# Shaping a nanobody against a FlgD/Vpr Ig-like domain

A tryptophan near the target's C terminus offers a broad aromatic surface for a binder to cover. The target is a FlgD/Vpr Ig-like domain-containing protein from a Poribacteria bacterium, possibly just one domain of it, and the binder is a 119-residue nanobody.

Target sequence: MDKIQALDSANLKPDSLTCQPRVFSPKGNAFSTHTTISFTLDQPANVSVKVYNVAGQLVEWMAQQQTFSSGKQAIRWNGRDSDGEVVATGLYIVTVTVGDQRQDKVVNVWNH

Starting nanobody: QVQLVESGGGLVQAGGSLRLSCAASGYTSSIIITGWYRQAPGKERELVAGILFRNDSTYYADSVKGRFTISRDNAKNTVYLQMNSLKPEDTAVYYCAALAEDETPSVYWGQGTQVTVSS

Backbone model:
């Protein structure tokens, strides 16, 4: 049982996490209003997608052990925290976790 | 990899000026944004100024607008923060951070430089 579950933990394709665009503006100035977080699974898996600020504080929990299908998956972040407020301009860390596998990508929110 | 080294911090009287430098080395062609963050004791690290390398668009925190200017010298791989009309509340450790366009963790930080503004 446990060994079969551990074998399934290798579902997140290495180096597949992307965030495009890497710079965006939730208030709709000269940049896109959101970033698309993409990652690839080799089989269905439960995925957590989180956003942190540079102080290490959780800003938003985009997916909480949510089941995703195999293949390329996408989820959009509009630069708002869990209260729906636009976050401050700065760097943010997007994390994707499947079991014990984690990938990180940094995006910039640029409010003007 | 990218390495960042800050310099130019120090002690200055209120109303004075300092110029911080952030020299980048390594794979510097991957950098798309460089920013200056600061952290005062007991406070969160906050973005002070940023510059987007694609078009030199700049960002400033409201608390520093009109007093601080971010610029870069691409030939020297160096980003500057000119800090004028300094106030005691500007006292902090100033960190340079660079966002690189690649497929791995891509934020690089300097070790920080202390700025102390006395009244």
């Amino acid at each position: 049982m446990d060994k079969i579950q551990a074998l399934d933990s290798a579902n997140l394709k290495p180096d597949s996490l992307t965030c495009q665009p890497r710079v965006f503006s939730p208030k709709g100035n000269a940049f896109s209003t959101h970033t698309t977080i993409s990652f690839t699974l080799d089989q269905p898996a439960n995925v957590s997608v989180k956003v942190y600020n540079v102080a290490g504080q959780l800003v938003e929990w985009m997916a909480q052990q949510q089941t995703f299908s195999s293949g390329k998956q996408a989820i959009r972040w509009n630069g708002r925290d869990s209260d729906g407020e636009v976050v401050a301009t700065g760097l943010y860390i997007v994390t994707v976790t499947v079991g014990d596998q984690r990938q990180d990508k940094v995006v910039n929110v640029w409010n003007h | 990899q990218v390495q960042l080294v800050e310099s130019g911090g120090g002690l200055v009287q209120a109303g004075g000026s300092l110029r911080l430098s952030c020299a980048a080395s390594g794979y510097t062609s991957s950098i798309i944004i460089t920013g200056w963050y600061r952290q005062a004791p007991g406070k969160e690290r906050e973005l002070v100024a940023g510059i987007l390398f694609r078009n030199d668009s700049t960002y400033y925190a409201d608390s520093v607008k009109g007093r601080f200017t971010i610029s870069r010298d691409n030939a020297k791989n160096t980003v500057y923060l000119q800090m004028n009309s300094l106030k005691p509340e500007d006292t902090a450790v100033y960190y340079c951070a660079a966002l690189a366009e690649d497929e791995t963790p891509s934020v690089y930080w300097g070790q920080g430089t202390q700025v102390t503004v006395s009244s």

All structures and outcomes here are computed, and none has been checked by experiment. Residues are numbered sequentially along each chain, without an antibody numbering scheme.

Initially, the binder's Ile33, Leu52 and Tyr59 surround that tryptophan, Trp110. Framework Tyr37 lies against target Val54 and Leu91, while CDR3 reaches target Arg22, Leu91, Lys105 and Val106. Each candidate is built from, and compared with, the working design, the best so far. A mutation is carried forward only where stated.

## I33N

Problem: Binder Ile33, in CDR1, rests against target Val23, Asn108 and Trp110. What happens with asparagine here?

Solution: Predicted binding is greatly reduced, and no reliable pose emerges. A polar amide is probably a poor partner for this largely nonpolar patch.

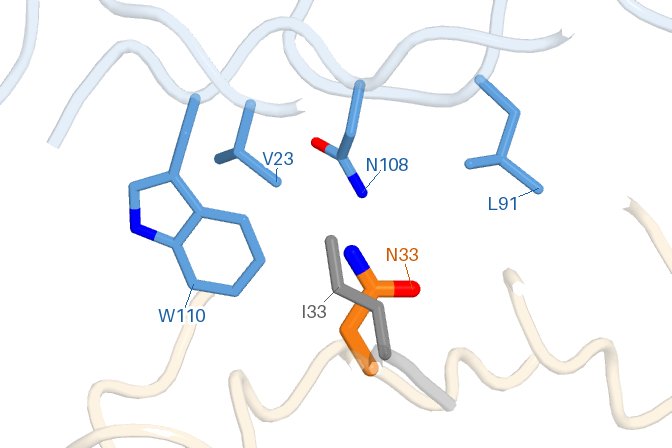
I33N with target Val23, Leu91, Asn108 and Trp110; close-ups show the old side chain in gray, the new in orange and target residues in blue. In every panel, a dashed line is a polar contact in that particular model; the description keeps to bonds found in a majority of the models.

## Y59H

Problem: In the binder's CDR2, Tyr59 contacts target Thr89, Trp110 and His112. How does histidine compare?

Solution: It far outperforms tyrosine in silico and enters the working design. His59 still packs against Thr89 and Trp110, and hydrogen-bonds to Thr89 and the backbone of target Asn111. The smaller ring seems to place its polar atoms better, outweighing the lost His112 contact.

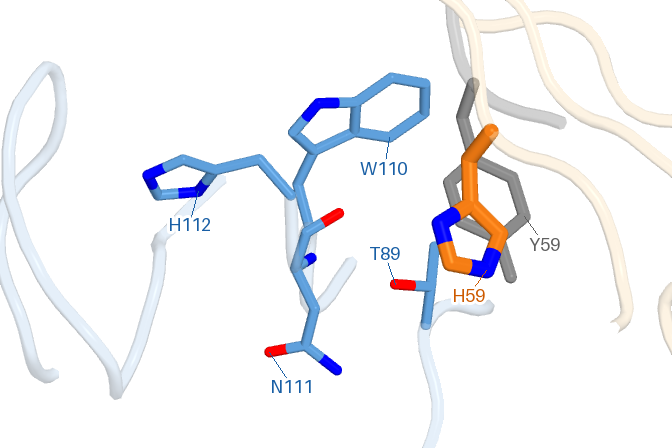
Y59H with target Thr89, Trp110, Asn111 and His112.

## V107I

Problem: Binder Val107, in CDR3, sits against target Leu91 and Val106. What does isoleucine's extra carbon do?

Solution: The modelled interaction gets much weaker. Isoleucine touches the same partners, but binder Tyr37 loses target Val54, and binder Arg54 loses target Phe31. Extra bulk in a snug spot may shift the whole nanobody.

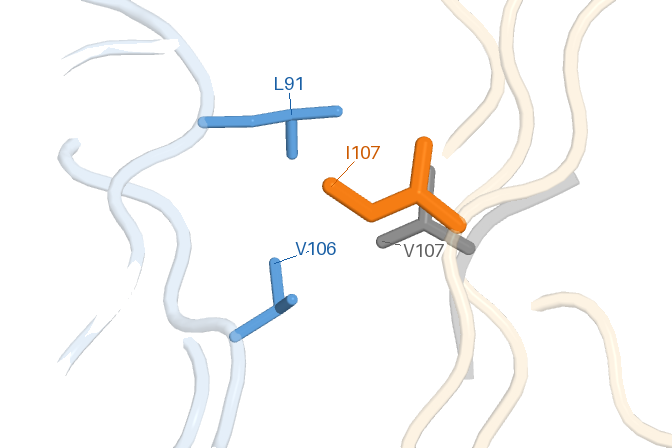
V107I with target Leu91 and Val106.

## L52E

Problem: Binder Leu52, in CDR2, meets the rings of target Phe31 and Trp110. How does glutamate fare?

Solution: This candidate underperforms severely in silico and cannot be placed with confidence. Burying a carboxylate against two aromatic rings probably costs too much.

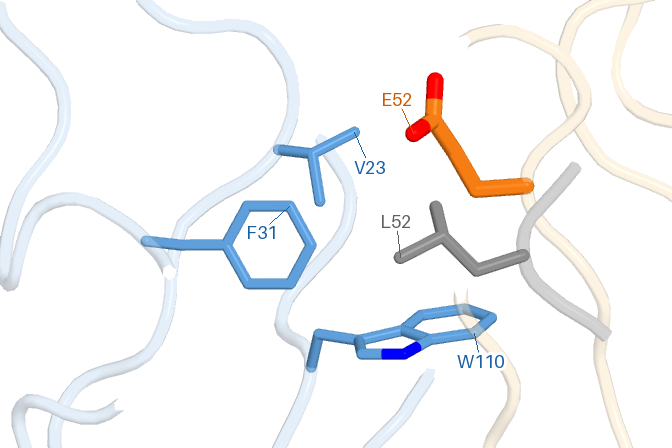
L52E with target Val23, Phe31 and Trp110.

## D102W

Problem: Binder Asp102, in CDR3, only grazes target Arg22. What follows from a change to tryptophan?

Solution: The mutation is predicted to be strongly deleterious, leaving no dependable model of the complex. The faint original contact does not explain this; perhaps the loop's shape relies on aspartate or cannot accommodate a large ring.

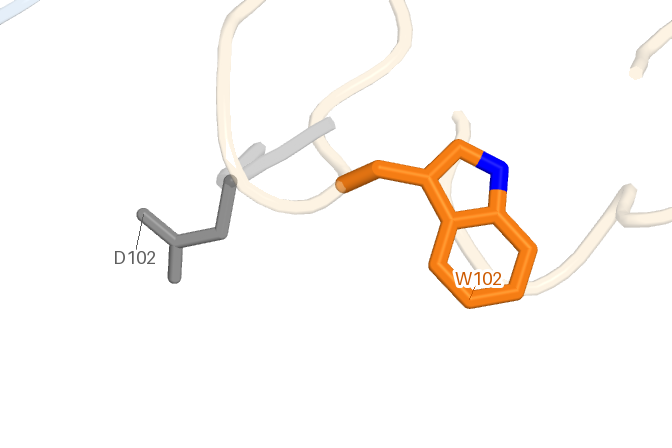
D102W, with no target residue near enough to draw.

## S106R

Problem: In the binder's CDR3, Ser106 hydrogen-bonds to target Arg22. What does arginine do in its place?

Solution: Predicted binding is reduced. The hydrogen bond disappears, and the new side chain finds no lasting partner. Its length and positive charge are likely unwelcome beside Arg22.

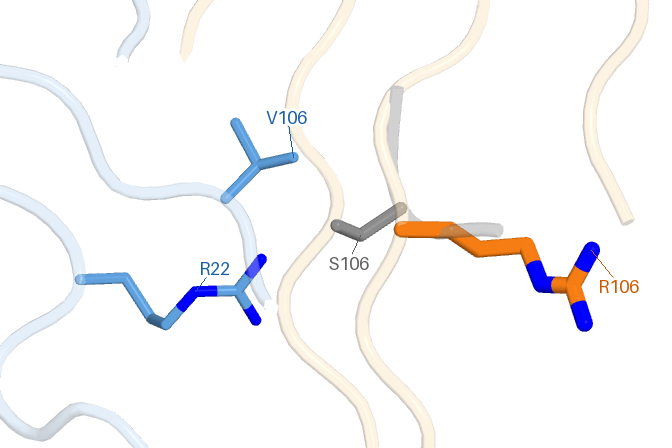
S106R with target Arg22 and Val106.

## G50P

Problem: Binder Gly50, in CDR2, makes only marginal contact with target Trp110. What is the effect of proline?

Solution: The modelled interaction weakens sharply, and the binding pose becomes uncertain. Proline restricts the backbone and removes an amide hydrogen, which may distort the segment carrying binder Leu52.

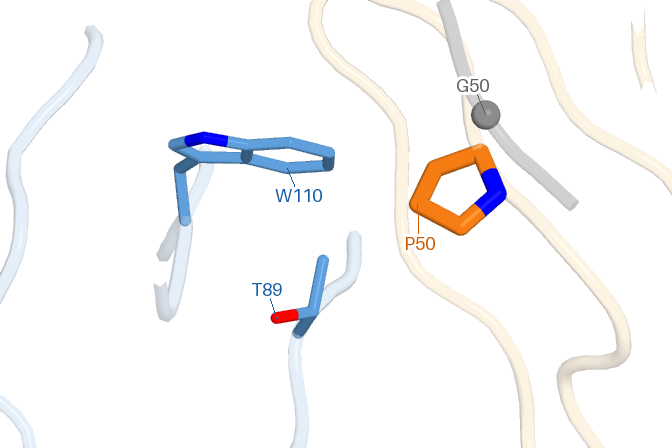
G50P with target Thr89 and Trp110.

## T104I

Problem: Binder Thr104, in CDR3, brushes target Lys105. How does isoleucine compare?

Solution: The mutation is predicted to be neutral and is not kept. Isoleucine makes no persistent target contact, suggesting that neither branched side chain contributes much at this stage.

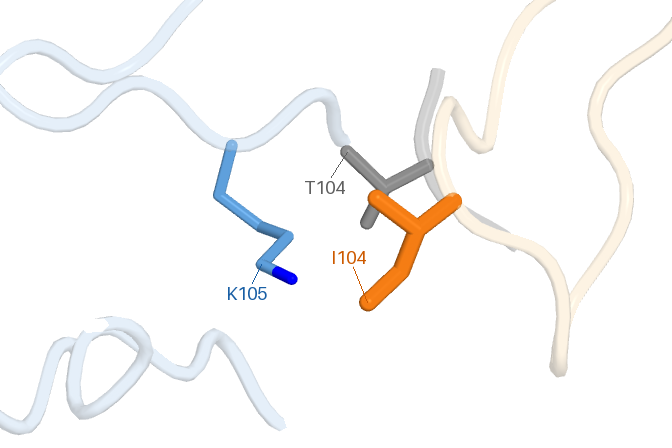
T104I with target Lys105.

## S106G

Problem: Binder Ser106 still holds its hydrogen bond to target Arg22. What happens with glycine?

Solution: Predicted binding is improved, and the working design takes on S106G. Glycine itself hardly reaches Arg22, but the backbones of binder Glu101 and Pro105 now hydrogen-bond to it, and binder Thr104 bonds to target Lys105. Removing the side chain apparently lets CDR3 settle more favorably.

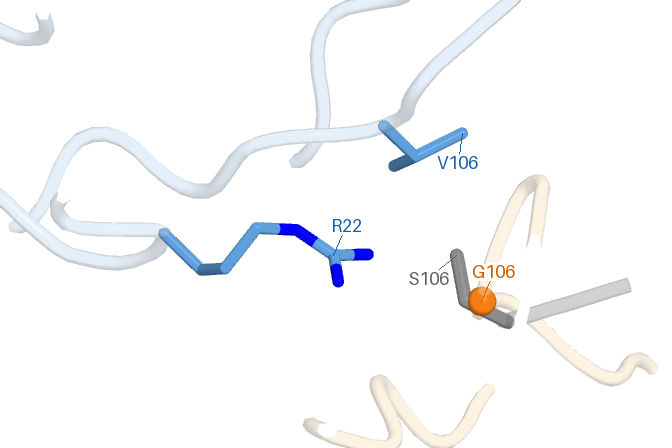
S106G with target Arg22 and Val106.

## A97E

Problem: Binder Ala97, at the base of CDR3, lightly touches target Leu91. How does glutamate fare here?

Solution: In silico, it underperforms by a wide margin. Glutamate presses against Leu91, while binder Leu99 loses that contact. Binder Glu101 trades its backbone bond to target Arg22 for packing, and binder Thr104 loses its bond to target Lys105. A charge intruding on a hydrophobic patch probably unsettles the loop.

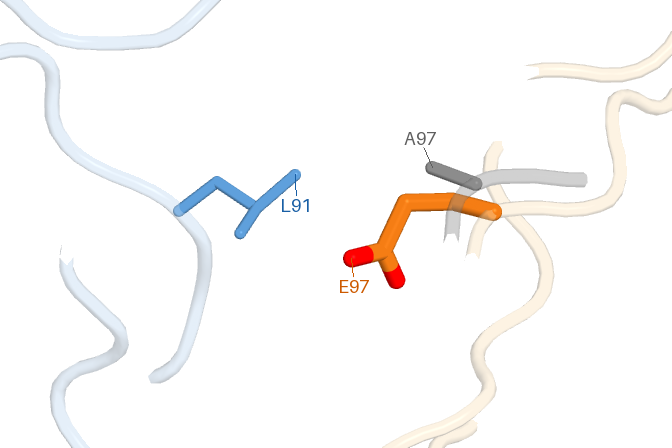
A97E with target Leu91.

## L52P

Problem: Binder Leu52 spans target Phe31 and Trp110. What does proline do at this position?

Solution: Predicted binding falls steeply. Proline retains only Trp110, and binder Arg54 also loses Phe31; a new hydrogen bond from binder Ser57 to Trp110 does not compensate. Together with L52E, this suggests a need for both nonpolar character and reach.

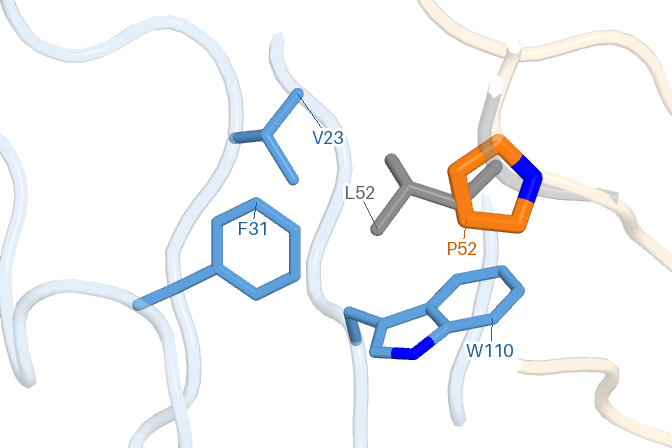
L52P with target Val23, Phe31 and Trp110.

## H59Y

Problem: Binder His59 lies against target Thr89 and Trp110 and bonds to the backbone of target Asn111. With S106G in place, how does tyrosine compare?

Solution: The modelled interaction gets weaker. Tyrosine preserves the packing but lacks the Asn111 bond, a likely cause. Farther away, binder Val107 loses target Leu91.

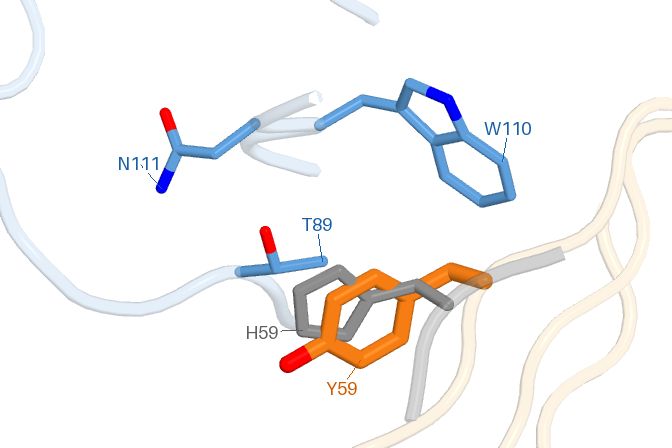
H59Y with target Thr89, Trp110 and Asn111.

## E103S

Problem: Binder Glu103, in CDR3, starts out in a salt bridge with target Lys105 but now only skims it and target Arg22. What is the effect of serine?

Solution: Predicted binding is essentially unchanged, so glutamate stays. Serine makes faint contact with Lys105, and the charge appears dispensable in this arrangement of the loop.

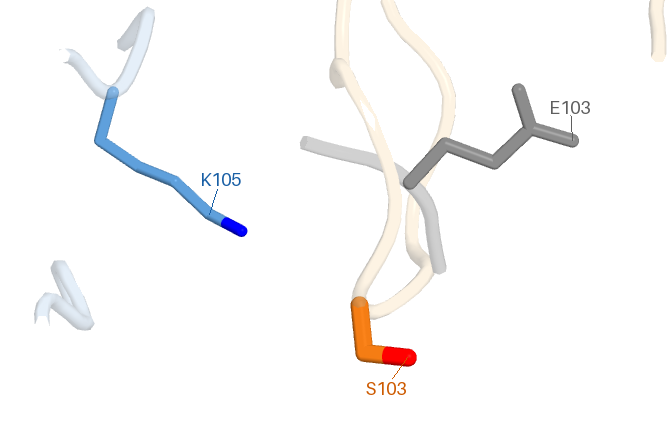
E103S with target Lys105.

## T104G

Problem: Binder Thr104 now hydrogen-bonds to target Lys105. What follows from a change to glycine?

Solution: The mutation is predicted to be beneficial and joins the working design. The backbones of binder Gly104 and Asp102 bond to Lys105, and that of binder Gly106 to target Arg22. In exchange, binder Glu101 loses its backbone bond to Arg22, and binder Ile32 and Val107 lose target Val23 and Leu91, respectively. Glycine may allow a turn that threonine and isoleucine both resist.

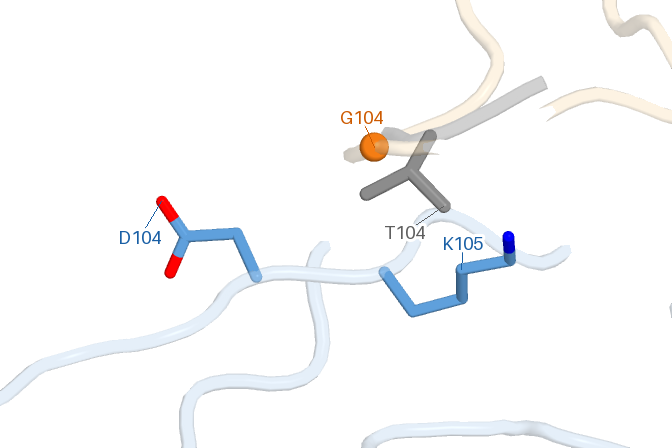
T104G with target Asp104 and Lys105.

## H59Y after T104G

Problem: Binder His59 retains its contacts with target Thr89, Trp110 and Asn111. How does tyrosine fare alongside both new glycines?

Solution: This candidate underperforms heavily in silico. Again the packing survives and the bond to the Asn111 backbone does not, supporting the idea that this bond underlies histidine's advantage.

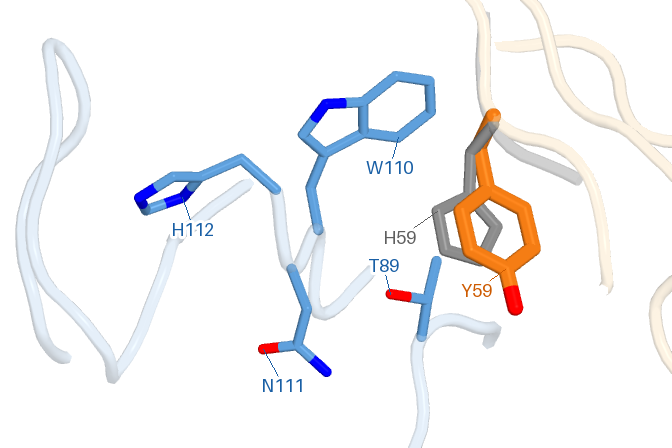
H59Y with target Thr89, Trp110, Asn111 and His112.

## I33M

Problem: Binder Ile33 still nestles against target Val23, Asn108 and Trp110. What happens with methionine?

Solution: The modelled interaction is about as strong as before, and isoleucine remains. Methionine holds Asn108 and Trp110, binder Leu52 picks up Val23, and binder Leu99 loses target Leu91. Given the asparagine result, hydrophobicity seems to matter more here than exact shape.

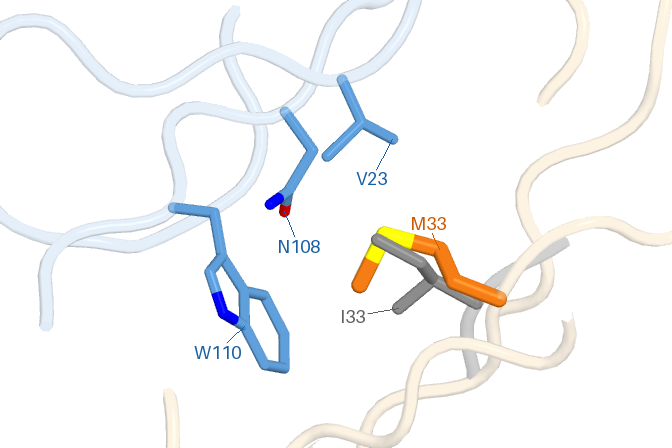
I33M with target Val23, Asn108 and Trp110.

## T58L

Problem: Binder Thr58, in CDR2, has a glancing contact with target Trp110. How does leucine compare?

Solution: The change is predicted to be neutral and is left behind. Leucine also only grazes the ring, so its added nonpolar surface probably goes unused.

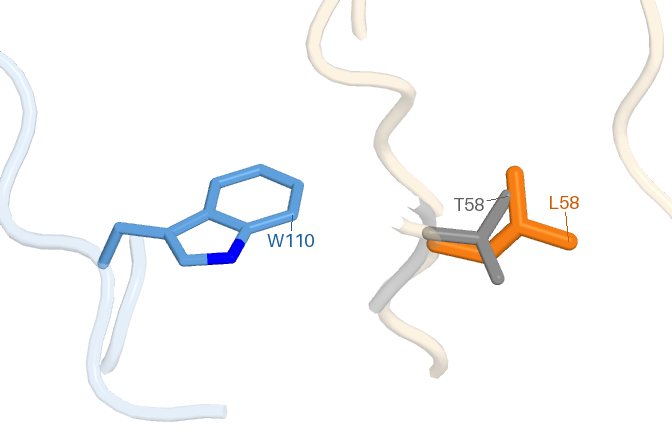
T58L with target Trp110.

## P105H

Problem: Binder Pro105, in CDR3, leans on target Asp104 and shares a backbone-to-backbone hydrogen bond with target Val106. What does histidine do here?

Solution: Predicted binding is reduced. Histidine has no stable target contact, and binder Asp102 and Gly106 lose their backbone bonds to target Lys105 and Arg22, although binder Ile32 regains target Val23. Proline likely braces the loop between its flanking glycines.

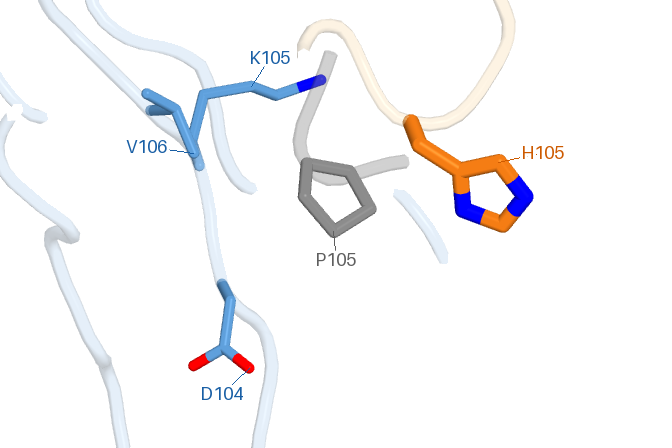
P105H with target Asp104, Lys105 and Val106.

## Y59H + T104G + S106G

The best design overall carries these three mutations. It far outperforms the starting nanobody in silico, and its interface is predicted with confidence.

Final nanobody: QVQLVESGGGLVQAGGSLRLSCAASGYTSSIIITGWYRQAPGKERELVAGILFRNDSTHYADSVKGRFTISRDNAKNTVYLQMNSLKPEDTAVYYCAALAEDEGPGVYWGQGTQVTVSS

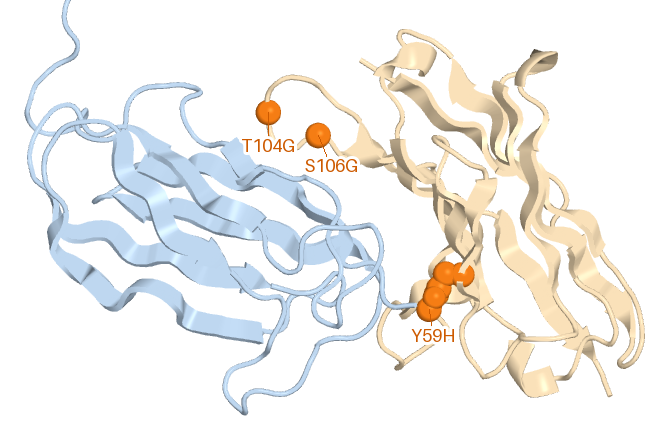
The whole final complex, with the target in pale blue, the binder in pale orange and side chains that differ from the start as orange spheres.

## What the target wants from a binder

Around target Trp110, the predictions favor nonpolar side chains with enough reach: isoleucine or methionine at binder position 33, and leucine at 52, which also meets target Phe31. At binder position 59 they favor histidine, which combines packing with a hydrogen bond to the target's Asn111 backbone.

Across target Val54, Leu91 and Val106, the modelled interface rests on a close hydrophobic fit by binder Tyr37, Leu99, Val107 and Trp109, with a small alanine at 97. Beside target Arg22 and Lys105, the predictions favor Gly-Pro-Gly at binder positions 104 to 106, which presents the backbone for hydrogen bonding.

The predictions disfavor the polar or charged replacements tried at binder positions 33, 52 and 97, proline at 50 or 52, tyrosine at 59, tryptophan at 102, histidine at 105, arginine at 106 and extra bulk at 107.